Substitutions in a nanobody designed against a DUF4325 protein

The starting design is a 113-residue nanobody that sits across a helix end, the following loop and a strand of its target, a DUF4325 domain-containing protein from Methanosarcinaceae. All structures and effects described here come from computed predictions of the interface, not from measurement.

Target sequence: MNMLEAERINIKDKLSAHLSLRDSANQFFDELKQTNDAGNITIDFKDVQSISRSFAQQFLYRLENSDKEYTCINKPRKVEMMFKTVKNKGDKPVVVNSDESSVVNLSSALH

Starting binder sequence: EVQLVESGGGVVQPGGSLRLSCVASRITLSDLKMAWYRQTPGNQRDWLATITSTGSTNYADSVKGRFTVSRDNAKNTVYLQMNSLRPEDTALYYCRDSIYEYWGQGTLVTVSS

Predicted starting complex, target first:
């Protein structure tokens, strides 16, 4: 039996309770690709406290474009509502003169 | 309303083949990742195969080499070709989209002598 099959990953433990940056979403999936061979991964959102639109948009984009099957569980209401908002408005929500944060290489400082 | 409709299930002998279809209406599949699952009574749905919008595929170990997922975007359809079927492949088979999380109603496959 291969211990690398289907696996549960807590996203707070890999990143942060505050899911804020597009690049953090990319790093999460890039590291999963490098470190996990399972074709079906459960992503556990337990104890996530906040999520930005930029993170949510990029997370769902990566989820859709990966050949792995993902199941997201324990989404706090904030996360559930943000995902619903991003899904219903496509990739880019309509905002009034709002700037995204600049791209910052925070992903290299995994905690 | 959005619908995913599976078809092509039936009764087949061990070692046989079937091709399942999943046809979508009121949603365009060309931009969506799609997956096949199956369910036996009293159990959770098991993931079988995934195909991305660009055609990359991945399979559960239990079906790798026997099942092939494919898509025909012009027909708004995803297929599951199932070869070398075994009695343990008997299940209700579903398709699913990975973004909006729609499910079909399922098509029954029975593998029995």
């Amino acid at each position: 039996m291969n211990m690398l099959e289907a696996e549960r990953i807590n996203i707070k433990d890999k990143l942060s309770a505050h899911l804020s940056l597009r690049d953090s979403a990319n790093q999460f999936f890039d590291e999963l690709k490098q470190t996990n061979d399972a074709g079906n991964i459960t992503i556990d959102f337990k104890d996530v406290q906040s999520i930005s639109r930029s993170f949510a948009q990029q997370f769902l984009y990566r989820l859709e474009n990966s050949d792995k099957e993902y199941t997201c569980i324990n989404k706090p209401r904030k996360v559930e509502m943000m995902f619903k908002t991003v899904k219903n408005k496509g990739d880019k929500p309509v905002v009034v003169n709002s700037d995204e944060s600049s791209v910052v290489n925070l992903s290299s400082a995994l905690h | 309303e959005v619908q995913l409709v599976e078809s092509g299930g039936g009764v087949v002998q061990p070692g046989g083949s079937l091709r399942l279809s999943c046809v979508a209406s009121r949603i365009t599949l060309s931009d969506l990742k799609m997956a096949w699952y199956r369910q036996t009574p009293g159990n959770q749905r098991d993931w079988l195969a995934t195909i991305t919008s660009t055609g990359s595929t991945n399979y559960a170990d239990s079906v790798k080499g026997r099942f092939t997922v494919s898509r025909d975007n012009a027909k708004n359809t995803v297929y599951l070709q199932m070869n070398s079927l075994r009695p343990e492949d008997t299940a209700l088979y579903y398709c699913r989209d990975s973004i909006y999380e729609y499910w079909g109603q399922g098509t029954l496959v029975t593998v029995s002598s």

Numbering runs sequentially along each chain and follows no antibody scheme. Binder K33, in CDR1, hydrogen-bonds to the target backbone where the helix ends. Binder Y37, T50 and R96 converge on target E69 in the strand, with framework W47 packed alongside. CDR2 covers target D67 in the loop, and CDR3 reaches target E64 and K87. Each step modifies the template, meaning the best design so far.

Step 1. N58A shortens a CDR2 residue that rests against target D67 and hydrogen-bonds to its backbone. After this substitution, predicted affinity is lower, and the template stays. The pose shifts and alanine only grazes D67, suggesting that the asparagine amide helps position the binder on the loop.

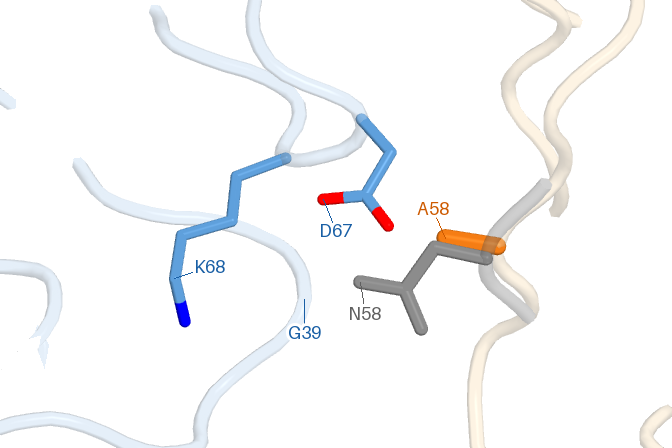
N58A beside target G39, D67 and K68, with the old side chain gray, the new one orange and target residues blue. Here and below, any dashes link polar atoms that lie close in one sampled model; the description keeps to bonds found in a majority of the models.

Step 2. K33Y replaces the lysine bonded to the backbone of target L63, S66 and K68. With tyrosine, the binder's modelled hold loosens greatly, and the variant is dropped. No reliable pose emerges. A rigid ring probably cannot imitate an ammonium group nestled among backbone carbonyls.

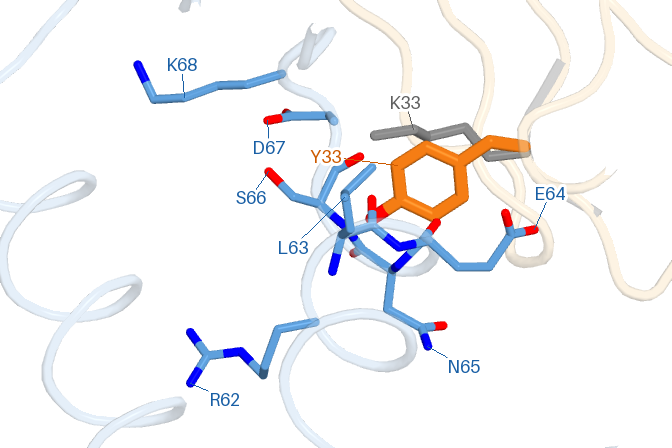
K33Y overlaid on the template's pose, with target R62 through K68.

Step 3. T57D puts an acid at a CDR2 position that only brushes target D67. The predicted consequence for complex formation is negligible, so the template keeps threonine. Aspartate stays just as peripheral, presumably too distant for the like charges to matter.

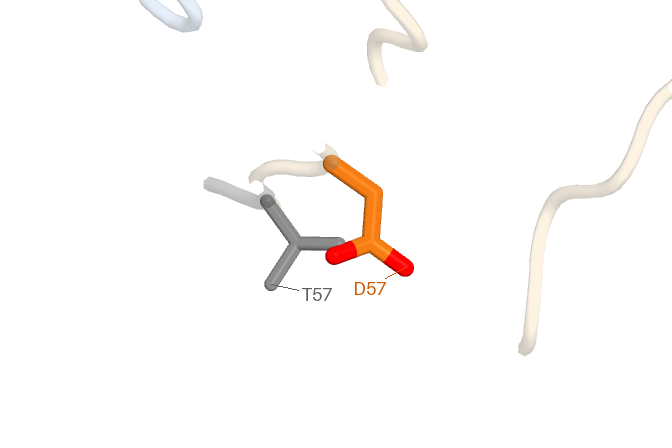
T57D, with no target residue near enough to be drawn.

Step 4. S98L+I99V alters CDR3, where S98 grazes target E69, and I99 lies against target E64 while its backbone hydrogen-bonds to target K87. The model reports greatly impaired binding, and neither change is kept. The binder cannot be placed confidently. Crowding at position 98 or lost packing at 99 could be responsible.

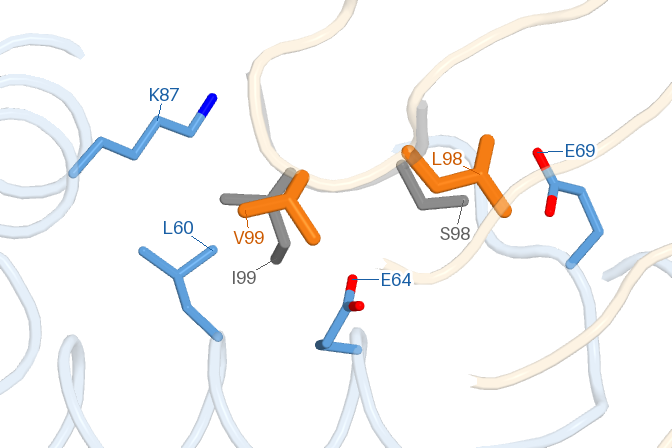
S98L+I99V overlaid on the template's pose, with target L60, E64, E69 and K87.

Step 5. D31S+R96S+S98V+I99V changes the same pair, along with D31, which skims target E64, and R96, which forms a salt bridge with target E69. Together they sharply weaken predicted binding and are discarded. No dependable pose remains. The overlap with step 4 casts suspicion on positions 98 and 99 without isolating either.

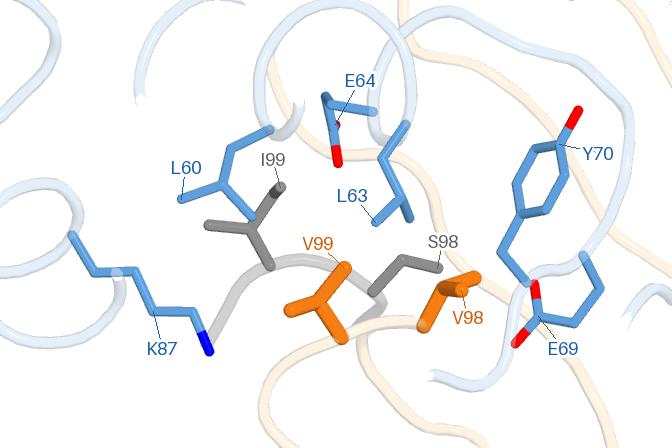
S98V+I99V overlaid on the template's pose, with target E64, E69 and K87.

Step 6. S98R alone replaces the serine at the edge of target E69. Afterwards, predicted affinity is far lower, and serine stays. The pose is uncertain despite the nearby complementary acid, which suggests that this position lacks room for a long side chain.

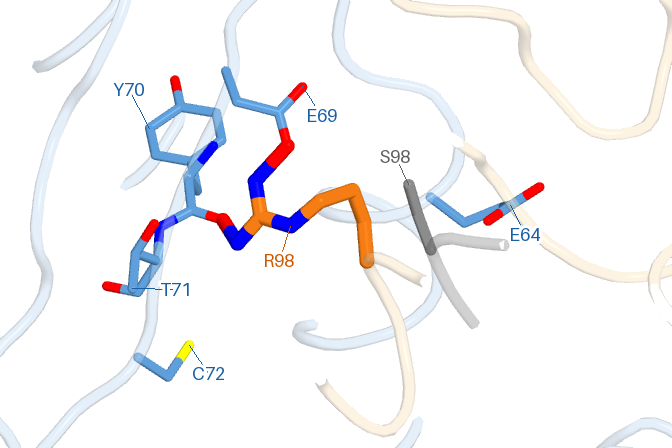
S98R with target E64 and E69 through C72.

Step 7. T50Y+S98R pairs that arginine with replacement of a CDR2 threonine hydrogen-bonded to target E69. With both, the computed hold loosens severely, and the template stands. There is no trustworthy pose, and since S98R is so damaging alone, little can be inferred about tyrosine.

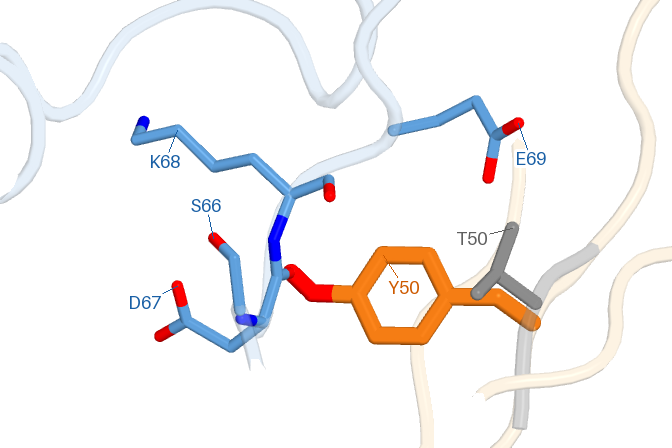
T50Y with target S66 through E69.

Step 8. L32W+T52S+S56G+S98R spans all three CDRs. L32 has no steady target contact, T52 leans on target D67, and S56 and S98 graze target D67 and E69 respectively. The predicted consequence is a large loss in complex formation, and the set is rejected. The pose is unresolved, and S98R could again account for the result.

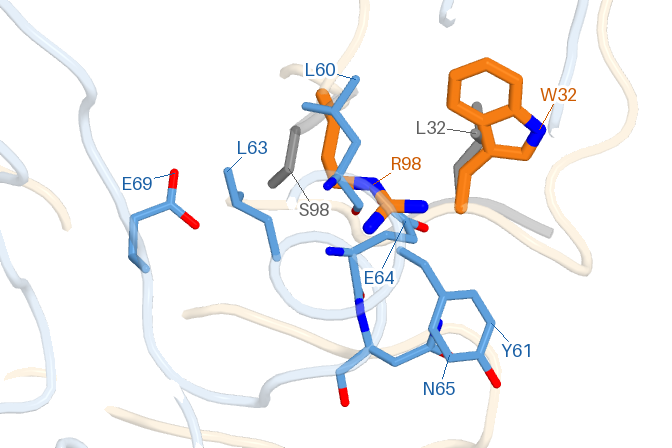
L32W+S98R overlaid on the template's pose, with target L60, Y61, E64 and E69.

Step 9. K33R preserves the charge of the lysine bonded to the backbone of target L63, S66 and K68. Modelling indicates severely impaired binding, so lysine remains. The binder finds no convincing placement. As tyrosine also fails, the site appears to require lysine's compact tip, which the broad guanidinium group cannot reproduce.

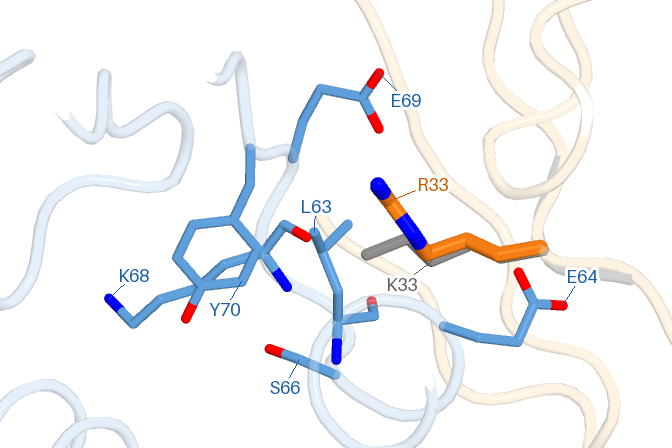
K33R overlaid on the template's pose, with target L63, E64, S66 and K68.

Step 10. K33R+T57K+N58Q+I99N repeats that exchange while altering T57 and N58, by target D67, and I99, by target E64 and K87. The combination greatly weakens modelled binding and is set aside. No contacts can be assigned reliably, and K33R alone may explain the loss.

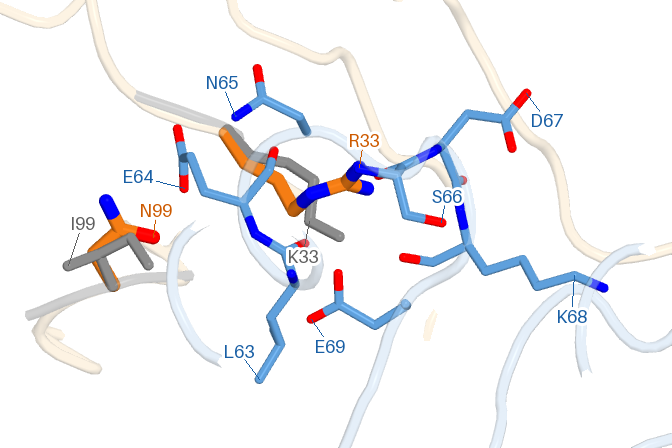
K33R+I99N overlaid on the template's pose, with target L63 through E69.

Step 11. R96K+S98A replaces the arginine paired with target E69 and the serine bordering it. After these substitutions, expected affinity is about the same, and the template is unchanged. Lysine preserves the salt bridge, alanine brushes target E64, and binder D61 no longer lies near the like-charged target E5. Position 98 seems to need smallness more than a hydroxyl.

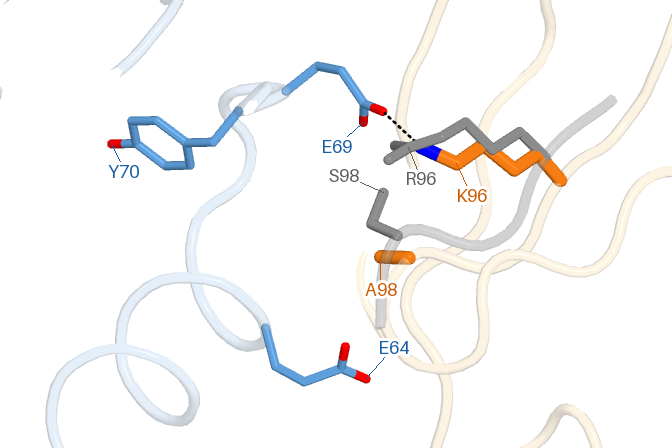
R96K+S98A with target E64, E69 and Y70.

Step 12. T52I exchanges the CDR2 threonine resting on target D67 for a larger, nonpolar residue. With isoleucine, the predicted hold tightens, and this variant becomes the template. I52 still lies against D67, while binder S56 gains a hydrogen bond to that aspartate. The extra bulk may seat CDR2 more snugly on the loop.

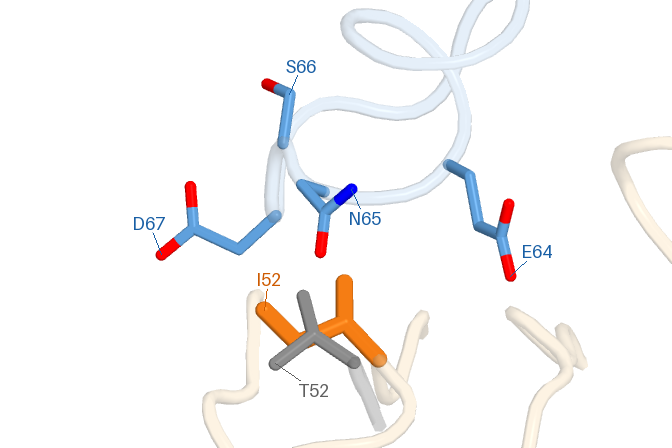
T52I with target E64 through D67.

Step 13. I27T+L32R+S98K+E101I acts on a template in which S98 hydrogen-bonds to target E69. I27 has no steady partner, L32 skims target E64, and E101 lightly meets target K75 and K87. The computed effect on complex formation is a heavy loss, and nothing carries forward. The pose is indeterminate. A long residue at 98 is again suspect, though the other changes may contribute.

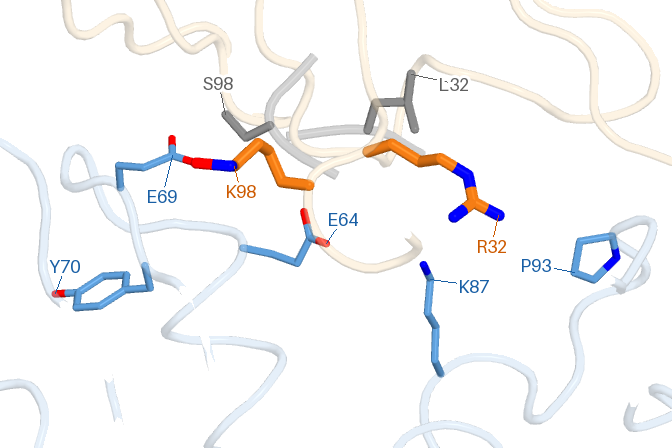
L32R+S98K with target E64, E69, Y70 and K87.

Step 14. L32H+K33Y+I52Y+Y100D replaces L32, near target E64, the backbone-binding K33, and I52 and Y100, which rest on target D67 and K87 respectively. The model returns greatly impaired binding, leaving the template in place. No credible pose is found. Losing lysine is probably sufficient, as in step 2.

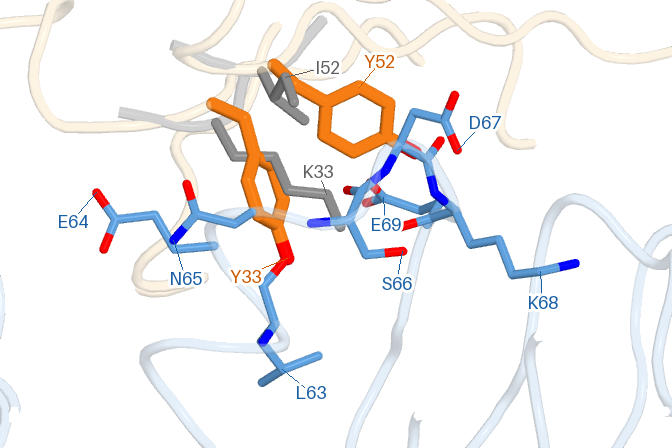
K33Y+I52Y overlaid on the template's pose, with target L63 through E69.

Step 15. T28I+Y100R changes a CDR1 threonine without steady target contact and the CDR3 tyrosine lying against target K87. The pair strengthens predicted binding, and both enter the template. R100 forms a salt bridge with target D91, and binder I52 gains packing against target S66. Since I28 also lacks steady contact, arginine is the likelier contributor, although it is not tested alone.

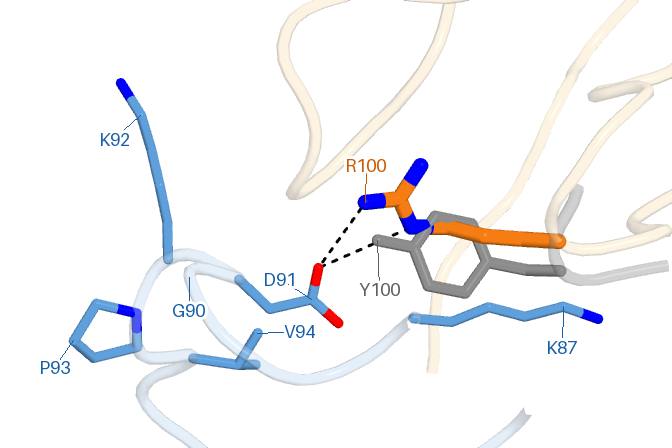
Y100R with target K87 and G90 through V94.

Step 16. L32A+T54G+S56A+R96H trims L32 and T54, neither now in steady target contact, and replaces S56, hydrogen-bonded to target D67, and R96, salt-bridged to target E69. After these substitutions, predicted affinity is higher, and all four join the template. The pose shifts, with A32 and G54 still lacking steady contacts and A56 and H96 only grazing D67 and E69. Binder I52 loses its packing on target S66, and binder R100 its bridge to target D91. The contacts do not explain the gain.

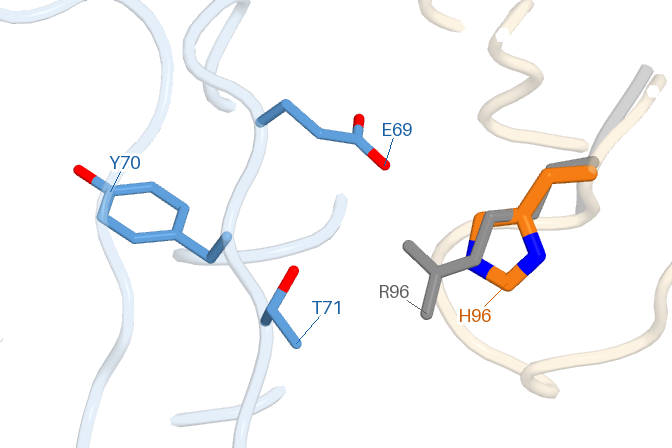
R96H with target E69, Y70 and T71.

Step 17. D31R+I52T+A56S+I99L includes two reversions. D31 brushes target E64, I52 skims target E64 through D67, and A56 grazes D67. I99 nestles against target L63, E64 and K87, with a backbone hydrogen bond to K87. The predicted result for complex formation is a large loss, and the template stands. In a shifted pose, R31 and S56 stay marginal, T52 rests on D67, and binder R100 regains its bridge to target D91. L99 keeps the backbone bond but packs against target L60 and E64, a change of fit that may contribute to the loss.

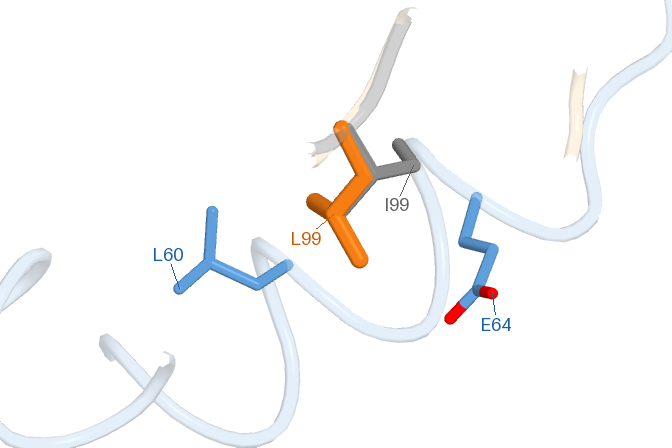
I99L with target L60 and E64, the old binder overlaid on the new pose.

Step 18. T57P+I99L replaces the threonine bordering target D67 and, again, the isoleucine against target L63, E64 and K87. The model predicts much poorer binding, and neither is adopted. P57 has no steady contact, binder I52 regains packing on target S66, and L99 again trades packing on L63 and K87 for target L60 while keeping its backbone bond. This recurrence suggests that isoleucine's branching fits better, although proline could also strain CDR2.

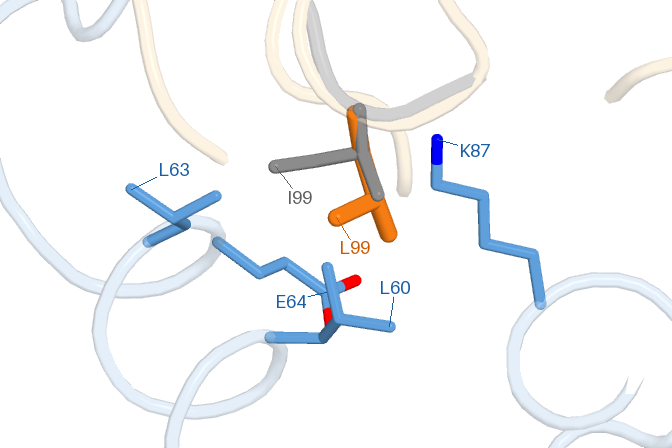
I99L with target L60, L63, E64 and K87.

The best design overall is the template from step 16, carrying T28I+L32A+T52I+T54G+S56A+R96H+Y100R. Its predicted binding is far better than that of the starting design, and its interface is modelled with moderate confidence.

Final binder sequence: EVQLVESGGGVVQPGGSLRLSCVASRIILSDAKMAWYRQTPGNQRDWLATIISGGATNYADSVKGRFTVSRDNAKNTVYLQMNSLRPEDTALYYCHDSIREYWGQGTLVTVSS

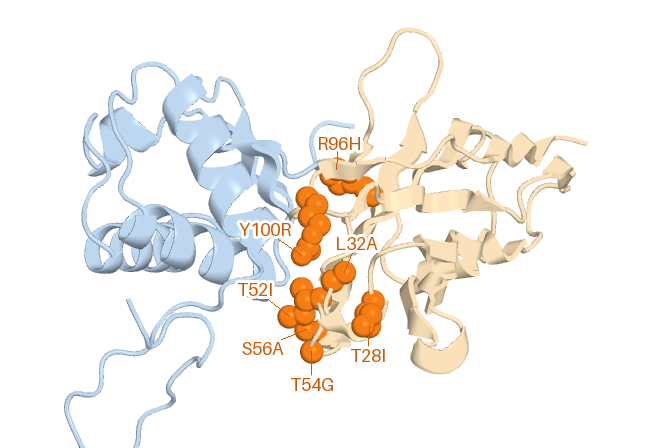
The final complex, with the target pale blue, the binder pale orange and side chains that differ from the start as orange spheres.

Against this target, the predictions favor a binder with lysine at 33, bonded to the backbone of target L63, S66 and K68, and asparagine at 58, bonded to the backbone of target D67. Target E69 is met by the hydroxyls of binder Y37, T50 and S98 and the ring of W47, although Y37 and W47 are never varied. Isoleucine is favored at binder position 52 and apparently at 99, where it fits against target L63, E64 and K87. Binder E101 ends up paired with target K75, but salt bridges from binder positions 96 and 100 appear dispensable. The predictions argue against arginine or tyrosine at 33, alanine at 58 and arginine at 98, and more tentatively against any other bulky residue at 98 or any replacement of I99.